# Mutations in an antibody Fv against a Nocardia DUF4254 protein

The target was the DUF4254 domain-containing protein of Nocardia huaxiensis.

Target sequence (residues cited without a prefix): MKLSSELWADHRRRRLEPPAPTESAFPTGEALLSAIRNHHIDDHPLTRYANKLGTVHRLLLKIPGTRTMLGIERVELIHAIDSWARTGDPTRQSCGSLGARIDLIAETQVRAYHLLMSEDPGDPRVHAAWHDLAQLVDDYTCATAESAS

Starting Fv (heavy chain H: and light chain L:, each numbered sequentially): VH: EVQLQESGPSLVKPSQTLSLTCSVTGDSRDDYSLSWIRKFPGNKLEYMGYISFFGRTYYHPSLKSRISITRDTSKNQHYLQLSSVTTEDTATYYCANLSQAYWGEGTLVTVSA VL: DIVLTQSPATLSVTPGDSVSLSCRASQSVSDDLHWYQQKSHESPRLLIKYAKTLMSGIPSRFSGSGSGTDFTLSINSVETEDFGMYFCQQSKKFPFTFGGGTKLEIK

Predicted starting complex, target first:
Amino acid sequence: MKLSSELWADHRRRRLEPPAPTESAFPTGEALLSAIRNHHIDDHPLTRYANKLGTVHRLLLKIPGTRTMLGIERVELIHAIDSWARTGDPTRQSCGSLGARIDLIAETQVRAYHLLMSEDPGDPRVHAAWHDLAQLVDDYTCATAESAS
Amino acid sequence: EVQLQESGPSLVKPSQTLSLTCSVTGDSRDDYSLSWIRKFPGNKLEYMGYISFFGRTYYHPSLKSRISITRDTSKNQHYLQLSSVTTEDTATYYCANLSQAYWGEGTLVTVSA
Amino acid sequence: DIVLTQSPATLSVTPGDSVSLSCRASQSVSDDLHWYQQKSHESPRLLIKYAKTLMSGIPSRFSGSGSGTDFTLSINSVETEDFGMYFCQQSKKFPFTFGGGTKLEIK
């Protein structure tokens, strides 16, 4: 009776903590999305890069006319992710540019949130953006699970 | 809207370090990125470099061995240091925001013995 | 470095004239080309960003055209306040570079 609530609390704490094997593993799609939103950023190179890509895409919406300068930052982040994937453990390899994939996730999430907060919630662009995001995260999860195995 | 103002000495001797401060006020301060541009006698403009939102610096290759761009986000100030100056560094120095829509007033720095 | 060549170096006109200022890049800069005005004792003023986008507060008599390597700033019916220096700048590849400028002066 009293042990079941402690086990539930312990189970919930364990679910919130990232798994120990982050040195040789890719972050989860959920961890990437949380980092992009600037909510929780664990100590992994990819989540730190994803957080910065989220910031880049938010600034692109907030400060019009900054495309060229923020574009340089965006490309450098994509290259940093790809460099990490190439120079690390061979199990980090994935199909195509991992940087481009994470960049597209970041762009899509920032755009989806912007549309939701700025537009009519019934706008078909809102639904399309969230659907696209879900697909991109699933694709990332599948691609990184295959590389890890 | 943002306002930028350069400050520092107007006269520097050859071989010394030129040091300038750009103070930023206004609504766009939270982007933290800034460019330094100088105008030589004869109306020639040179993009010297910038510091990004993330603190990464980008320098003109001809200046890379002598230039340092830094910032203090708590003071909303950016700093330019140019070492080993010669008379060829005599110019009006400007800071400008990321979009280059807002420029400081500029400050003339003369390098002379 | 990408070299931007502006012509003419000096353009003498009477208020009311329409003029075109040229900027040619040594290699393609796509639309990453911007136009500035600088009057005596003033800071540069951004007029047009990305070849064609007129900045807020800039009179509609200013317009930009071109892409790739050939760009034009047009002023329809020059006013006395328009005299001064005009510079193009590319932001396609670092280091970003400016043209040598065109001086627009009263005839």

All structures and changes in binding were computed, and none was measured.

Step 1. The mutations were F to K at position H:54 and R to L at H:56, both in CDR-H2. Judged against the starting design, the variant's predicted hold was looser. H:F54 had lain against the target's K52, T55, V56 and E73, and H:R56 had formed a salt bridge with E76. The variant could not be placed reliably, plausibly because it lacked both the aromatic surface and the charge pair, and it was set aside.

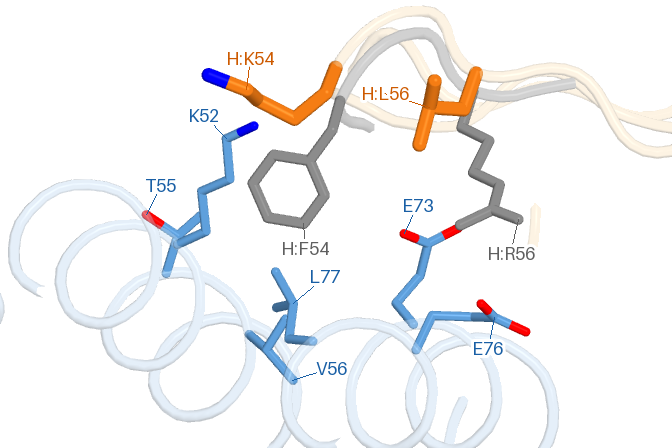
Mutations to H:K54 and H:L56 on the earlier pose near K52, E73 and E76, with old side chains gray, new ones orange and target residues blue. Only one of the repeated predictions is pictured each time, with dashes for its possible hydrogen bonds; a bond that most other predictions lack is treated as absent in the text.

Step 2. Here Y to L at position H:32, S to T at H:52 and S to E at H:99 greatly raised predicted binding. The pose shifted. Whereas H:Y32 had made no lasting contact, the smaller leucine nestled among the helical residues K52, T55, V56 and E73. H:T52 hydrogen-bonded to E76, and H:E99 met G65, M69 and L70 despite the like charge of nearby E73. H:D30 traded its salt bridge with K62 for hydrogen bonds to N38 and T55. No single mutation could be credited, and all three were carried forward.

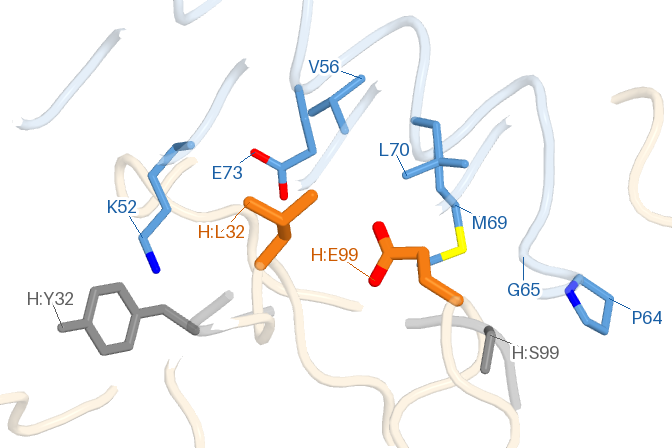
Mutations to H:E99 and H:L32 near K52, V56, M69 and E73, with the old binder laid onto the new pose.

Step 3. In summary, Y to H at position H:58, Y to W at L:50 and S to R at L:91 were a large predicted setback. H:Y58 had rested on I72, while L:Y50 and L:S91 had gripped the target from G65 to T68. The larger light-chain residues may have crowded that stretch, but no dependable pose emerged to show it.

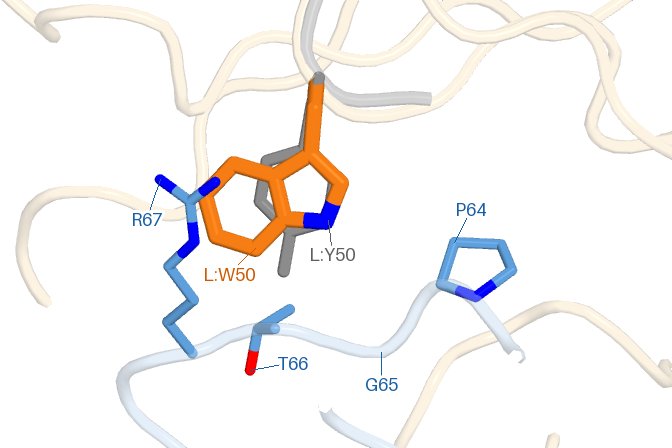
The mutation to L:W50 on the earlier pose, beside P64, G65, T66 and R67.

Step 4. For D to W at position H:31, L to H at H:98 and K to T at L:92, the computed verdict was much worse binding. H:D31 and H:L98 had only grazed the target, and L:K92 had bonded to T68 through its backbone. These sparse contacts did not explain the loss, and the variant's placement was uncertain.

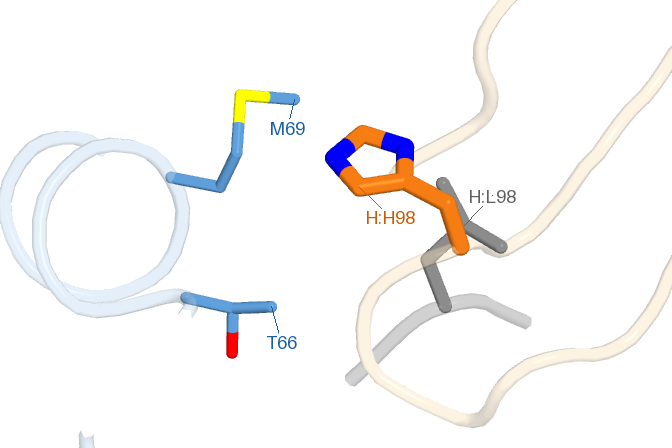
The mutation to H:H98, with T66 and M69.

Step 5. Introduced into the best design so far, R to S at position H:29, S to D at H:35 and T to K at H:52 sharply loosened predicted binding. H:R29 had bonded to the backbone of N38, and H:T52 had fitted against E73 and E76. No reliable pose resulted. Lysine, although complementary in charge, may have been too long for the threonine's site, and aspartate may have been unwelcome beside nonpolar M69.

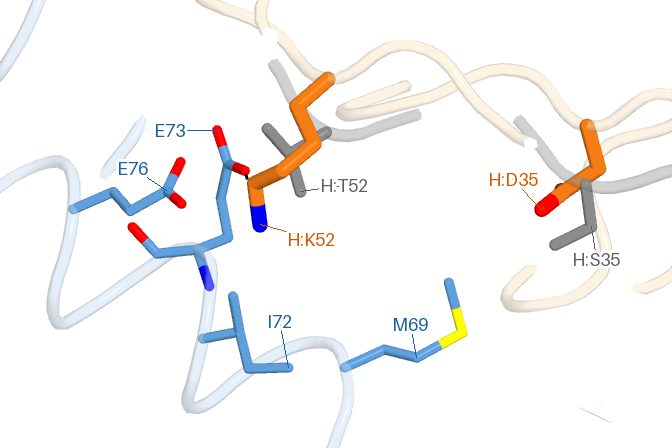
Mutations to H:K52 and H:D35, with M69, I72, E73 and E76.

Step 6. With R to E at position H:29, D to N at H:30 and D to I at L:31, the predicted hold was far looser than that of the best design so far. Hydrogen bonds from CDR-H1 to N38, K52 and T55 disappeared, as did the salt bridge from H:D30 to R58 and both light-chain bridges to R67. Removing carboxylates opposite two target arginines probably contributed.

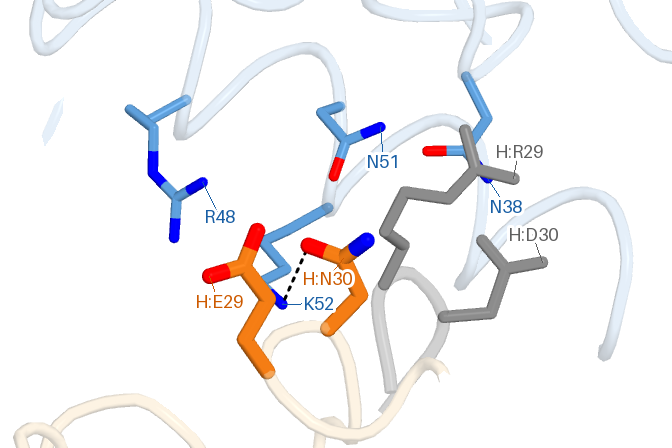
Mutations to H:N30 and H:E29 near N38 and K52, with the old binder laid onto the new pose.

Step 7. Here Y to L at position H:50, D to Y at L:31 and Y to F at L:50 greatly lowered predicted binding. H:L50 scarcely reached M69, which the tyrosine had covered, and L:Y31 gave up the salt bridge with R67. L:F50 still lay against the target but, lacking a hydroxyl, lost the hydrogen bonds to the backbone of G65 and R67. Any of these losses could have mattered.

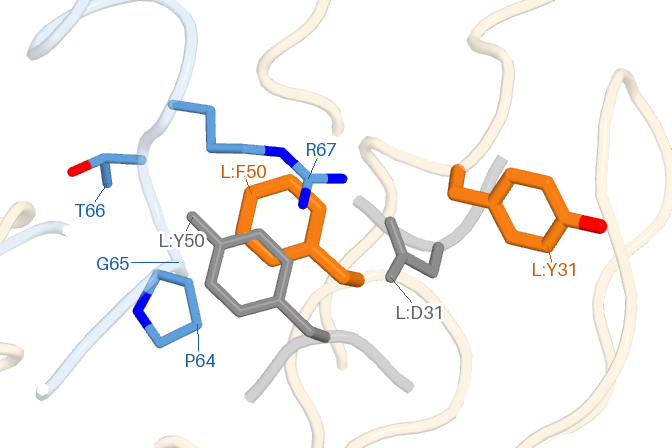
Mutations to L:F50 and L:Y31, with P64, G65 and R67.

Step 8. The overall prediction for L to M at position H:32 and K to D at L:49 was a major setback. Methionine kept none of leucine's helical contacts, and H:D30 let go of N38 and T55. L:D49 lost the lysine's contact with P64 and its bond to the backbone of K62. Hydrophobicity alone seemed insufficient at H:32, where leucine's branched shape may have fitted better.

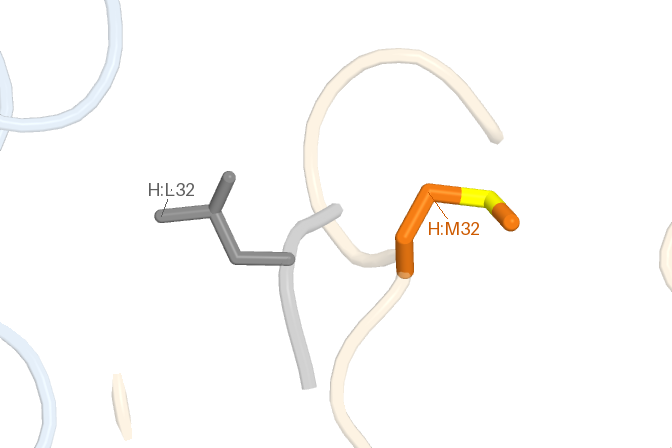
The mutation to H:M32, with the old binder laid onto the new pose.

Step 9. The computed verdict on Y to K at position H:50 and S to T at L:91 was greatly worsened binding. H:K50 only brushed M69, and L:T91 lost the serine's contacts with T66 and T68. The pose moved, parting H:T52 from E76. A charged chain was probably a poor substitute for a ring against methionine.

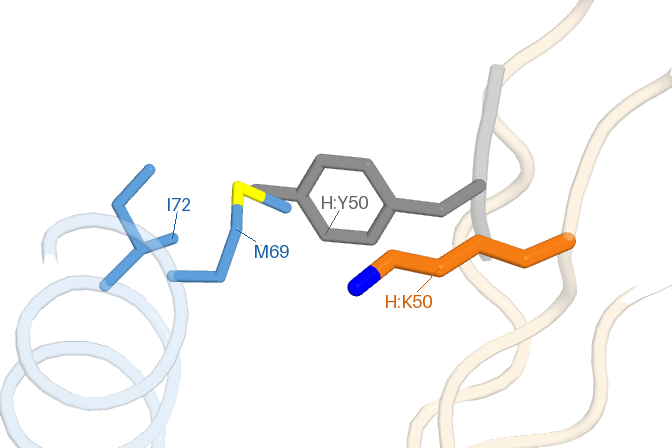
The mutation to H:K50, with M69 and I72.

Step 10. Built into the best design so far, F to S at position H:54 and Q to L at H:100 severely loosened modelled binding. In that design H:F54 covered Y49, E76, L77 and A80, whereas serine offered only a hydrogen bond to E76, probably poor compensation for the nonpolar surface. H:L100 lost the glutamine's contact with L59, the pose shifted, and H:D30 left N38 and T55.

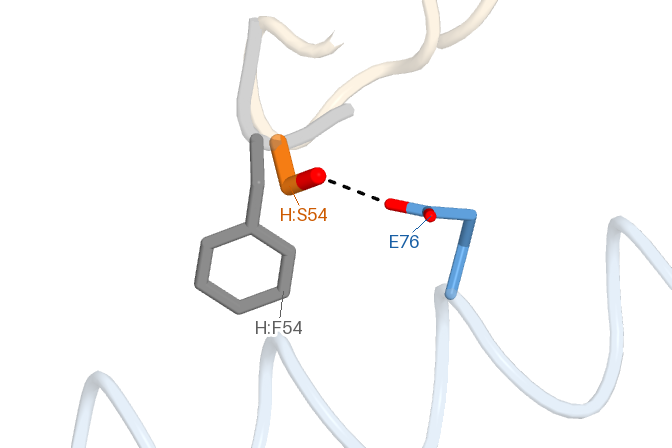
The mutation to H:S54 beside E76, with the old binder laid onto the new pose.

Step 11. The mutations were S to N at position H:35 and E to N at H:99. Judged against the best design so far, still that of step 2, the predicted hold was firmer. H:N35 settled against M69, which serine had hardly reached. H:N99 stayed on L70 and hydrogen-bonded to T66, and its neutral amide presumably relieved repulsion from E73. Both mutations were kept.

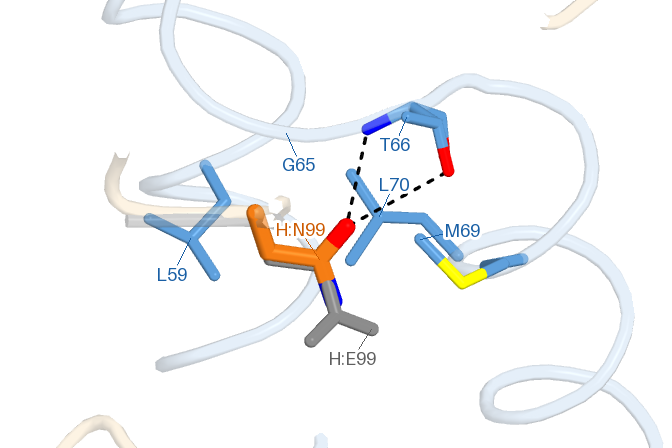
The mutation to H:N99 near T66, M69 and L70, with the old binder laid onto the new pose.

Step 12. Here L to T at position H:32, S to D at H:33 and Y to H at H:58 steeply lowered predicted binding. The shorter threonine only skimmed the site that leucine had filled, and histidine largely lost contact with I72. H:D33 met M69 but brought an acid to a position near E73. Poorer packing and repulsion were both plausible causes.

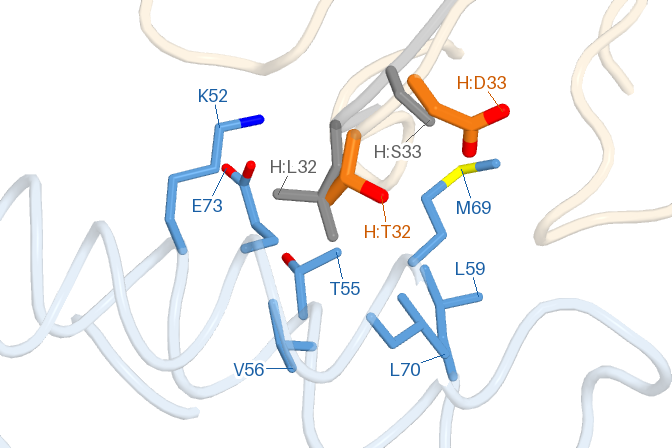
Mutations to H:T32 and H:D33, with T55, V56, M69 and E73.

Step 13. In sum, F to W at position H:53, F to L at H:54 and A to P at H:101 were a predicted improvement. The broader ring of H:W53 added Y49 to its contacts with K52 and L77, while H:L54 retained Y49, E76 and L77. H:P101, like the alanine, had no stable contact. The backbone of H:S33 gained a bond to E73, though that of H:D31 lost one to K52, and H:R56 lost its salt bridge with E76. Better coverage of Y49 may have outweighed these losses. All three mutations were retained.

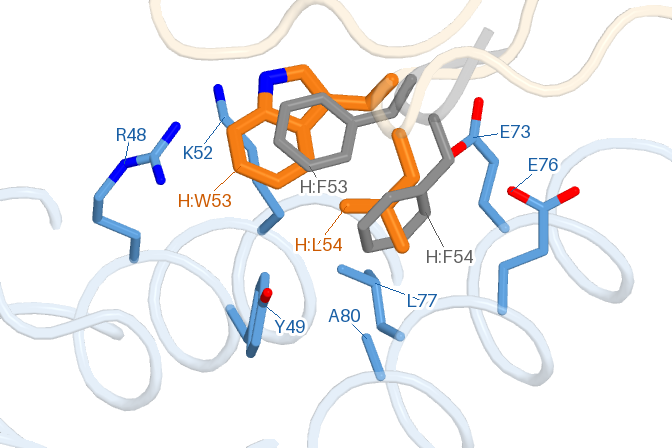
Mutations to H:W53 and H:L54, with Y49, K52, E76 and L77.

Step 14. For N to S at position H:35, S to G at L:30 and D to E at L:32, the computed verdict was roughly steady binding. H:S35 and H:L98 eased away from M69, L:E32 lost the salt bridge with R67, and L:30 remained out of contact. The tolerated return to serine suggested that H:N99 had supplied most of the gain in step 11. The variant was not adopted.

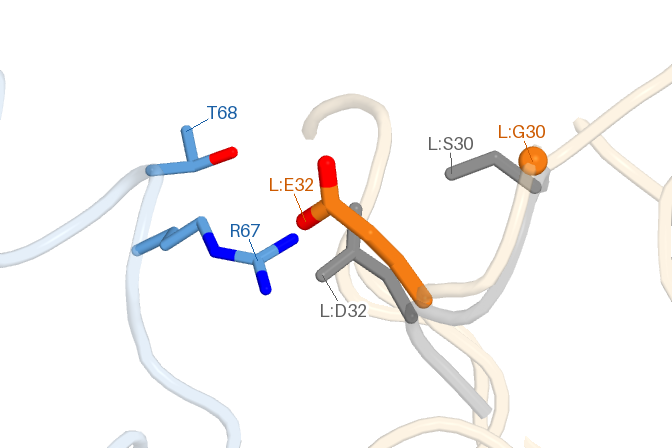
Mutations to L:E32 and L:G30, with R67 and T68.

The best design overall came from step 13. It had a confidently modelled interface and was predicted to bind far better than the starting Fv.

Final sequence: VH: EVQLQESGPSLVKPSQTLSLTCSVTGDSRDDLSLNWIRKFPGNKLEYMGYITWLGRTYYHPSLKSRISITRDTSKNQHYLQLSSVTTEDTATYYCANLNQPYWGEGTLVTVSA VL: DIVLTQSPATLSVTPGDSVSLSCRASQSVSDDLHWYQQKSHESPRLLIKYAKTLMSGIPSRFSGSGSGTDFTLSINSVETEDFGMYFCQQSKKFPFTFGGGTKLEIK

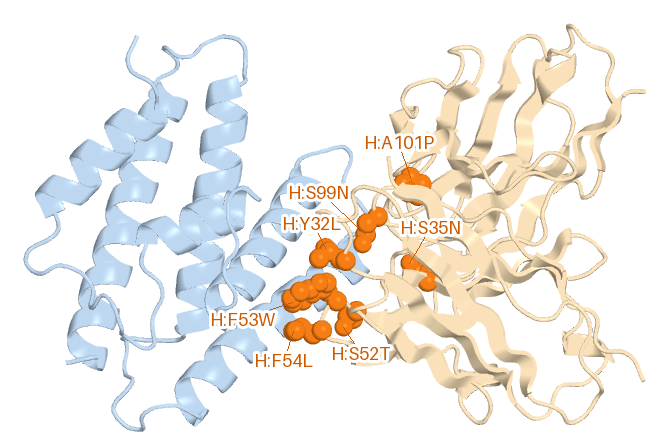
The final complex, with the target pale blue, the binder pale orange and side chains that differ from the start as orange spheres.

On the target's helices, the predictions favored well-fitted nonpolar side chains: leucine at H:32 against T55 and V56, and a large aromatic at H:53 with a hydrophobic neighbor at H:54 over Y49 and L77. Around these they favored aspartate at H:30 facing R58, compact threonine at H:52 bonding to E76, and tyrosines at H:50 and H:58 against M69 and I72. Along the target's G65 to T68, they favored a neutral amide at H:99, tyrosine with its hydroxyl at L:50, small serine at L:91 and an acid at L:31 facing R67. The salt bridges from H:R56 and L:D32 appeared dispensable.

The predictions argued against stripping nonpolar surface from the helical contacts, placing new charges beside M69, removing the acids at H:30 and L:31, and enlarging L:91. Since every step combined mutations, these preferences for single positions remained inferences.